# Stepwise mutation of a minibinder against glutaredoxin

Our target is glutaredoxin from a Cytophagales bacterium: MKFHPNELFFIYDASSTYSRQTLAYAYTFTKHVQAHEVQKDPFTTTLWREILNRLNCSAKDLLNRAHKDYQGVIAGGSYDEEAWLHILTHNAHLIRYPIAIFGKKAVLCKSPTDIQKLRPAKPKVETQWA

Our starting minibinder: SSDEAIRIVLEYLGEISVTDPEEFRRLAEAFLKVAREKREVAKKFIEAGKGGEPAMRKILKMLEEVVNQ

Predicted starting complex, target first:
Amino acid sequence: MKFHPNELFFIYDASSTYSRQTLAYAYTFTKHVQAHEVQKDPFTTTLWREILNRLNCSAKDLLNRAHKDYQGVIAGGSYDEEAWLHILTHNAHLIRYPIAIFGKKAVLCKSPTDIQKLRPAKPKVETQWA
Amino acid sequence: SSDEAIRIVLEYLGEISVTDPEEFRRLAEAFLKVAREKREVAKKFIEAGKGGEPAMRKILKMLEEVVNQ
Repeated sequence: MKFHPNELFFIYDASSTYSRQTLAYAYTFTKHVQAHEVQKDPFTTTLWREILNRLNCSAKDLLNRAHKDYQGVIAGGSYDEEAWLHILTHNAHLIRYPIAIFGKKAVLCKSPTDIQKLRPAKPKVETQWA
Repeated sequence: SSDEAIRIVLEYLGEISVTDPEEFRRLAEAFLKVAREKREVAKKFIEAGKGGEPAMRKILKMLEEVVNQ
């Protein structure tokens, strides 16, 4: 399981209406979608680390703290960054929002249209004029 | 899989065609634009939706009309 530069890598929870909505918007973004349901496609810690690096956030920040499994098993503990990565890897069903990766960028889809942030940015300054 | 994700999207569109017509209109318009530009994507949706739930019929008919132009 790996990223392809012209393909959208999309991570979602099929039981969530919000995630299904965001998946529908993903198919309007590009013709090439590699969709992964979190409960069916387990990821390695290496892959999660690559995802977190592109998101520029911690593993802790991906988790839904309101989820009963979080409150029952994880809440109240003290963990370092590697332990949080391990928790995420073994509890990926606890992610709060869909995650989309395209090229070297990733977005945490807090809104169904956040996927549009993955479009290539226009240059802010034309280097040929500077 | 790809086919399962496509069926999930079609089921969602079918559901909101009744429960949230305004959202259905926005997403259907986006899908029809894709269908006009990239007929192969539309054909994958139509194929994945064959034998599916009746709720999908509205969006599938719209896609078929575009592909068959």

Every structure and binding effect that follows, however plausible, is a prediction rather than a measurement.

## Glutamate 23 to leucine, phenylalanine 31 to valine

With the starting design as the template, we mutate glutamate 23 to leucine and phenylalanine 31 to valine. Both sit in the binder's second helix, without steady target contacts.

The modelled interface deteriorates sharply. The variant has no dependable placement on the target, and we cannot tell which mutation is responsible.

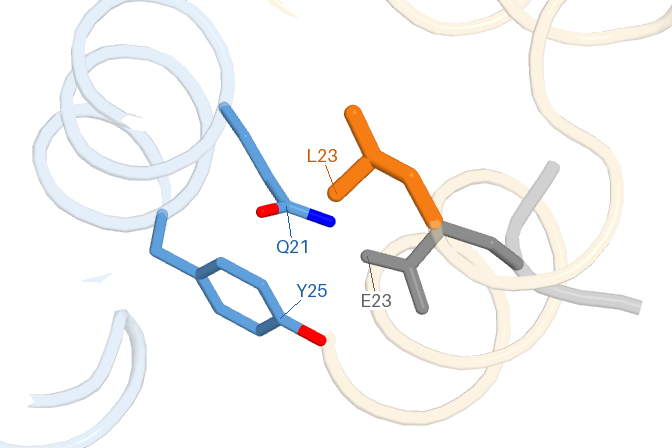
Glutamate 23 to leucine, with the old side chain in gray, the new one in orange, and target Gln21 and Tyr25 in blue. These views use one predicted model apiece and draw its polar contacts as dashes; the description keeps to bonds found in a majority of the models.

## Alanine 30 to glycine, phenylalanine 45 to isoleucine

Next we change alanine 30 to glycine in the second helix and phenylalanine 45 to isoleucine in the third. Neither original residue consistently touches the target.

Predicted binding is essentially unchanged, so we keep the template. Gly30 finds no partner, while the binder's Ile45 and Phe31 rest against Trp129 at the target's far C-terminal end. That hydrophobic contact apparently brings no net benefit.

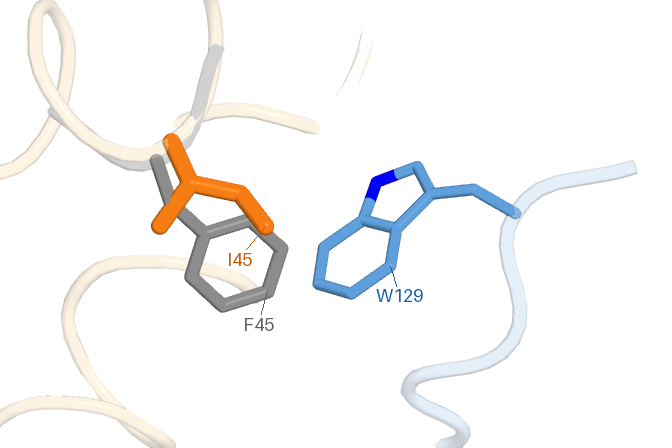
Phenylalanine 45 to isoleucine beside target Trp129, with the old binder superimposed on the new pose.

## Isoleucine 6 to valine, glutamate 22 to lysine

This step takes isoleucine 6 to valine in the first helix and glutamate 22 to lysine in the second, again at positions without stable contacts.

The pair is computed to be about neutral, and the template stands. Val6 lies against the target's Tyr27, while Lys22 engages nothing, which may explain why the charge reversal seems tolerated.

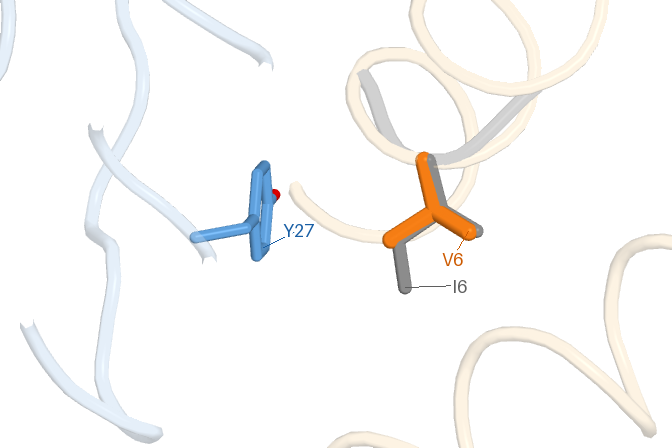
Isoleucine 6 to valine, with target Tyr27.

## Glutamate 4 to serine, alanine 5 to serine

Near the start of the binder's first helix, we mutate glutamate 4 to serine and alanine 5 to serine. Neither has a regular partner on the target.

This variant is predicted to bind far more weakly, and its position is uncertain. Serine favors helices less than either original residue, so two together may loosen this turn.

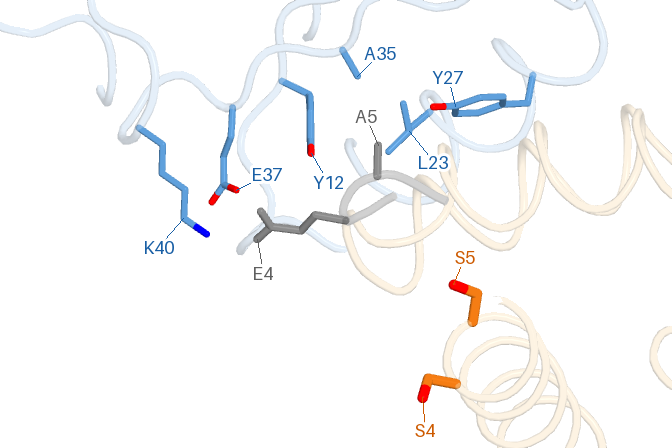
Glutamate 4 to serine and alanine 5 to serine, overlaid on the earlier pose near target Tyr12, Tyr27, Glu37 and Lys40.

## Glutamate 4 to serine, alanine 5 to tryptophan

At the same two unengaged positions, we now try glutamate 4 to serine with alanine 5 to tryptophan.

The combination is expected to reduce affinity greatly, and no reliable pose emerges. Tryptophan may be too bulky here, but both steps share Ser4, so we cannot single out position 5.

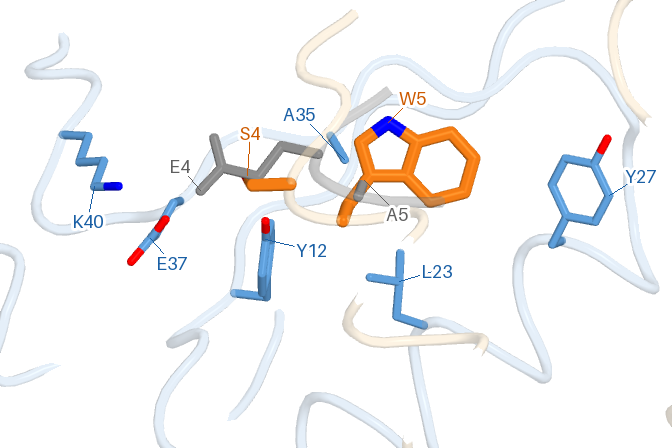
Glutamate 4 to serine and alanine 5 to tryptophan, with target Tyr12, Tyr27, Glu37 and Lys40.

## Glycine 49 to tyrosine

In the binder's third helix, we change glycine 49 to tyrosine. The glycine makes no lasting target contact.

The mutation is computed to be unfavorable, leaving the binder without a convincing placement. Contacts offer no explanation, though a large ring might crowd the binder's own fold.

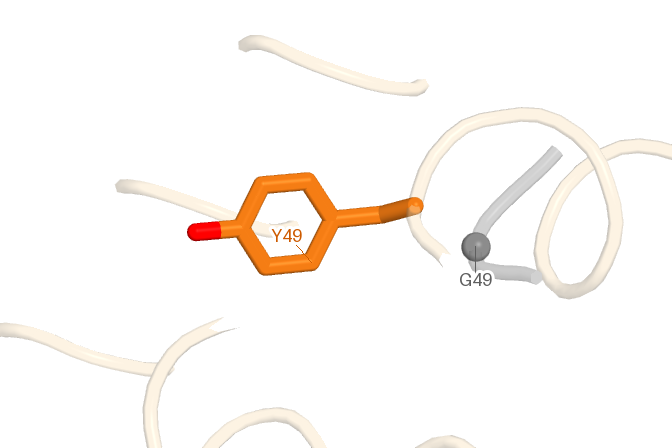
Glycine 49 to tyrosine, with no target residue near enough to draw.

## Alanine 5 to methionine, valine 9 to leucine

Back in the first helix, we take alanine 5 to methionine and valine 9 to leucine. They lie one turn apart, and neither holds a steady contact.

Here the modelled interface deteriorates badly, with no trustworthy pose. Enlarging two neighbors on one helical face could keep that face from approaching the target.

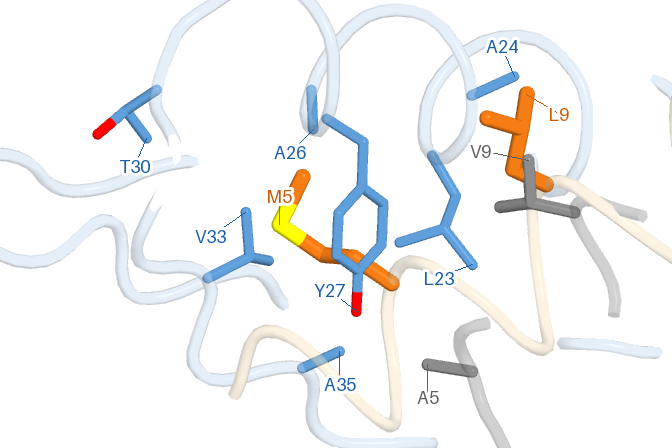
Alanine 5 to methionine and valine 9 to leucine, overlaid on the earlier pose near target Leu23, Ala24 and Tyr27.

## Alanine 5 to phenylalanine, isoleucine 8 to asparagine

We now pair alanine 5 to phenylalanine with isoleucine 8 to asparagine, another first-helix residue lacking a consistent partner.

Together they are predicted to diminish binding severely, and the binder's placement is unresolved. Added bulk at position 5 or lost hydrophobicity at position 8 could each be the cause.

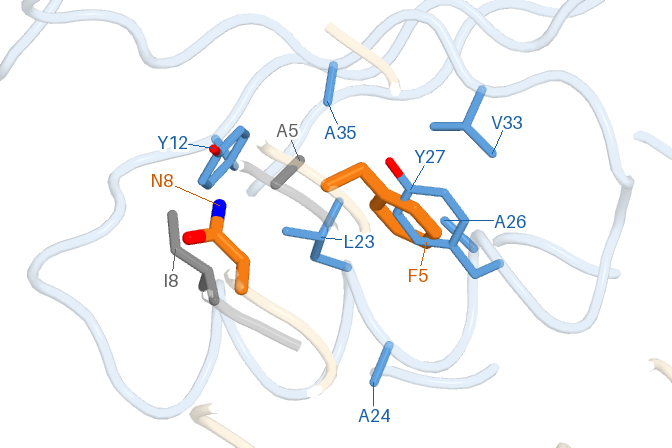
Alanine 5 to phenylalanine and isoleucine 8 to asparagine, overlaid on the earlier pose near target Tyr12, Leu23 and Tyr27.

## Glutamate 23 to isoleucine

This step changes only glutamate 23 to isoleucine, where the template's second helix shows no firm contact.

The variant is predicted to bind much more weakly and lacks a credible pose. Both hydrophobic replacements here have fared poorly, this one unaccompanied, suggesting that the binder needs something polar at position 23.

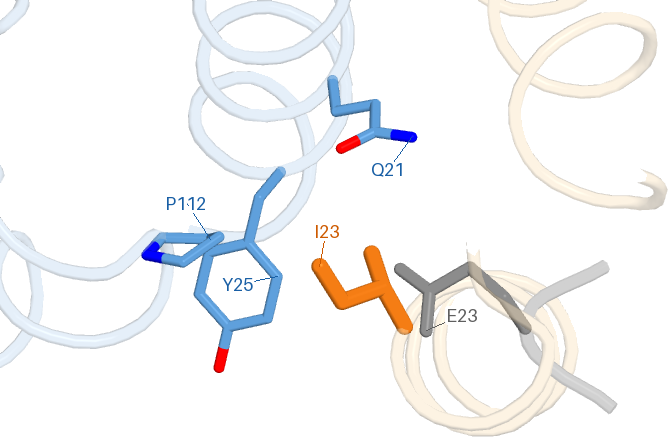
Glutamate 23 to isoleucine, with target Gln21, Tyr25 and Pro112.

## Glutamate 4 to tryptophan

Now we mutate glutamate 4 to tryptophan, alone. Recall that this first-helix glutamate has no steady target contact.

The modelled interface improves, and this becomes the template. The binder shifts, Trp4 grazes the target's Glu37 and Lys40, and the binder's Val34 settles against target Thr28. Such light contact hardly explains the gain by itself. Removing a negative charge near target Glu37 may help, although serine's poor showing in its pairings suggests that the ring matters too.

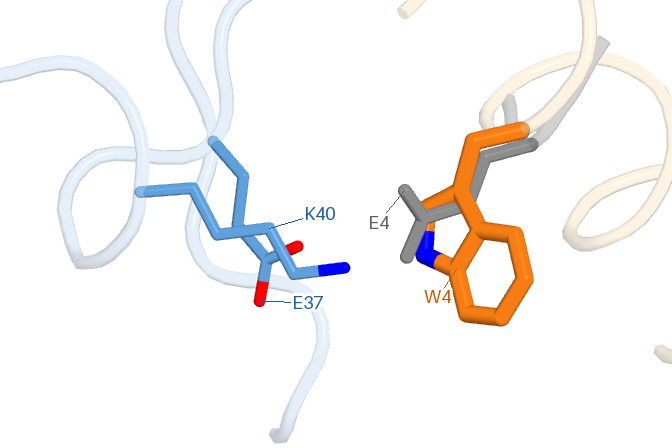
Glutamate 4 to tryptophan, with target Glu37 and Lys40.

## Serine 2 to alanine, phenylalanine 45 to tyrosine

On this template, we try serine 2 to alanine and phenylalanine 45 to tyrosine. The binder's Ser2 brushes target Tyr27 and Val33, while its Phe45 packs against Tyr27.

The pair is computed to be strongly unfavorable, with no well-defined pose. Serine often caps the start of a helix, a role alanine fills poorly, but this step cannot separate the two mutations.

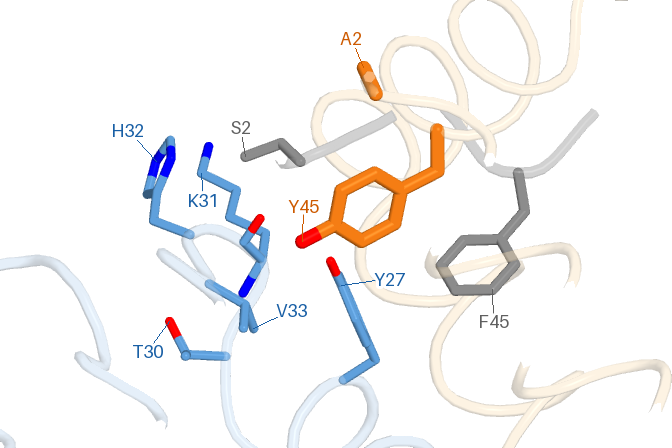
Serine 2 to alanine and phenylalanine 45 to tyrosine, overlaid on the earlier pose near target Tyr27, Lys31 and Val33.

## Arginine 26 to glutamate, alanine 30 to lysine

In the binder's second helix, we change arginine 26 to glutamate and alanine 30 to lysine. Arg26 has no regular partner, whereas Ala30 sits against target Thr28.

These mutations are expected to reduce affinity, and the pose becomes uncertain. A long, charged lysine may not fit where a methyl group meets the target, though the charge reversal could also contribute.

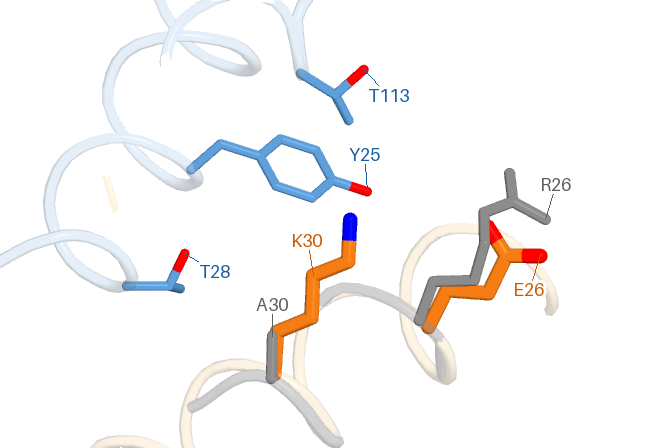
Arginine 26 to glutamate and alanine 30 to lysine, overlaid on the earlier pose near target Tyr25, Thr28 and Thr113.

## Phenylalanine 31 to leucine, phenylalanine 45 to tyrosine

Next come phenylalanine 31 to leucine and phenylalanine 45 to tyrosine. Both binder rings lean on target Tyr27, and Phe31 also touches Thr28.

This combination is predicted to boost binding substantially, so we carry both mutations forward. Leu31 keeps the Tyr27 contact, while Tyr45 only skims that residue. Elsewhere, the binder's Ala5 meets target Tyr12, and the binder's Glu37 forms a salt bridge with target Lys31. Perhaps the smaller leucine lets the helices seat better, but we have not tested it alone. We do learn that tyrosine can be tolerated at position 45.

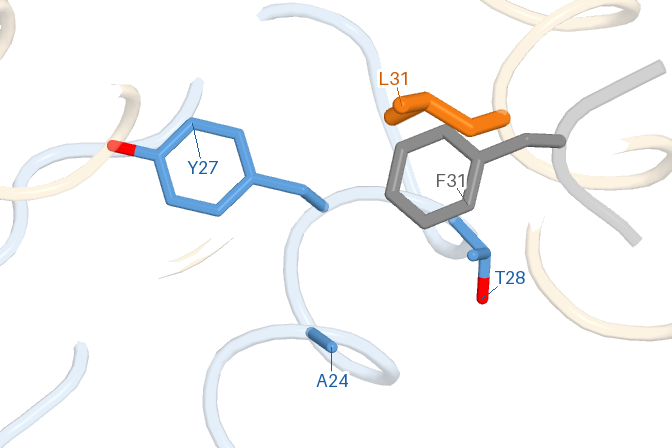
Phenylalanine 31 to leucine, with target Ala24, Tyr27 and Thr28.

## Tryptophan 4 to glutamate, arginine 39 to lysine

We now take tryptophan 4 to glutamate, along with arginine 39 to lysine in the third helix. The binder's Trp4 currently hydrogen-bonds to target Glu37, and Arg39 has no stable contact.

The modelled interface deteriorates drastically, and no clear pose survives. Position 4 is the likelier cause, since a hydrogen-bond donor gives way to a charge that should repel target Glu37.

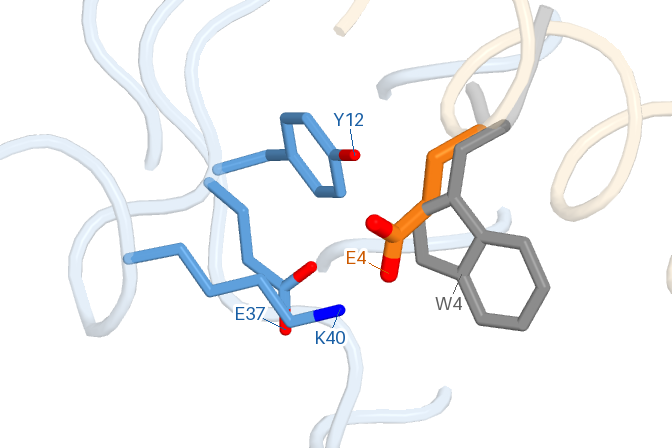
Tryptophan 4 to glutamate, overlaid on the earlier pose near target Tyr12, Glu37 and Lys40.

## Tryptophan 4 to arginine

What about tryptophan 4 to arginine? Again we replace the template's hydrogen-bond donor to target Glu37.

The variant is predicted to bind more weakly, so Trp4 stays. Arg4 forms a salt bridge with target Glu37, but also presses against the like-charged Lys40. The binder's Leu31 and Val34 gain contacts with target Thr28 and Thr30, respectively. However, its Ala5 leaves target Tyr12, and its Glu37 and Val41 both lose target Lys31. With opposite charges side by side on the target, a neutral donor seems the better match.

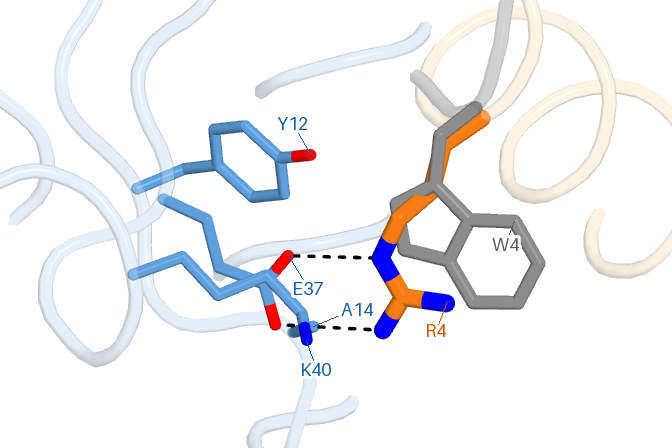
Tryptophan 4 to arginine, with target Tyr12, Ala14, Glu37 and Lys40.

## Lysine 38 to aspartate, tyrosine 45 to phenylalanine

Here we mutate lysine 38 to aspartate and tyrosine 45 to phenylalanine. Lys38, in a binder loop, has no steady partner, and Tyr45 just grazes target Tyr27.

The pair is expected to enhance affinity, and we adopt both. Asp38 lies against target Lys31 and forms a salt bridge with it, while Phe45 regains fuller packing on Tyr27. Salt bridges from binder Glu15 to target Arg20 and from binder Glu37 to target Lys31 disappear. Better charge matching and ring packing plausibly outweigh those losses, though we cannot divide the credit.

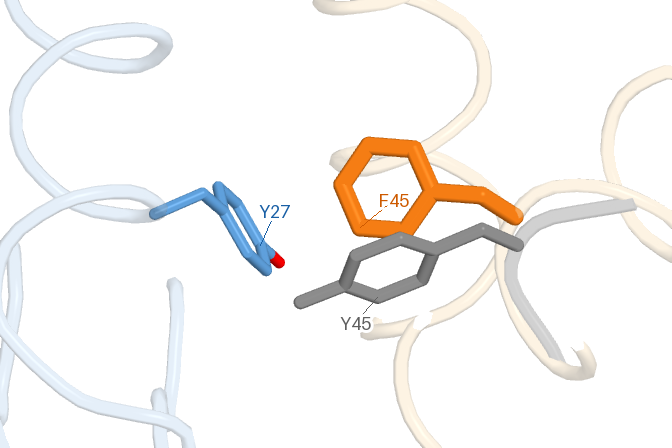
Tyrosine 45 to phenylalanine, with target Tyr27.

## What this target asks of a binder

That step gives us the best design overall: SSDWAIRIVLEYLGEISVTDPEEFRRLAEALLKVAREDREVAKKFIEAGKGGEPAMRKILKMLEEVVNQ

It differs from the start by Trp4, Leu31 and Asp38. It is predicted to bind far more tightly, with a confidently modelled interface.

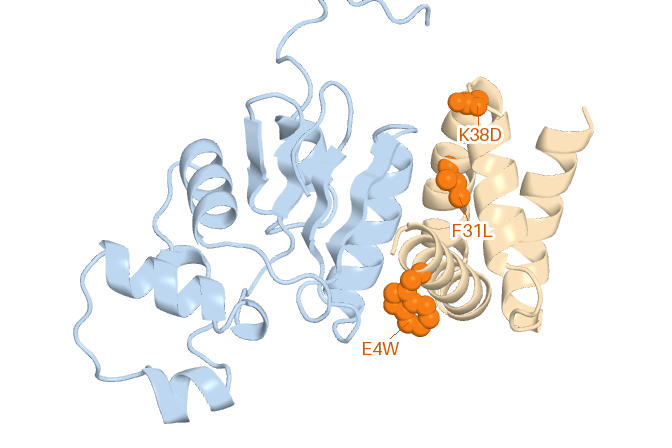
The final complex, with the target in pale blue, the binder in pale orange, and side chains that differ from the start as orange spheres.

The predictions favor hydrophobic coverage of the target helix running from Arg20 to Thr28. Target Tyr27 is the hub, contacted by the binder's Ala5, Ile6, Val9 and Phe45. The binder's Ile8 reaches target Tyr12, Arg20 and Leu23, while its Val9, Tyr12 and Leu27 surround target Ala24. Binder Ala30 and Val34 cover target Thr28. At binder position 31, the best designs carry leucine, although it ends without a steady target contact.

Around this core, the predictions favor matched polar groups. Binder position 4 suits tryptophan, donating a hydrogen bond to target Glu37. Position 23 suits glutamate, which hydrogen-bonds to target Gln21 and Tyr25, a likely reason that hydrophobic replacements fare poorly. An acid at position 38 pairs with target Lys31, which binder Val34 and Val41 also flank.

Finally, the predictions argue against a charge of either sign at binder position 4, a hydrophobic residue at 23, and tyrosine at 49. More tentatively, since these mutations come only in pairs, they favor keeping Ser2 and Ile8 and avoiding extra bulk at positions 5, 9 and 30.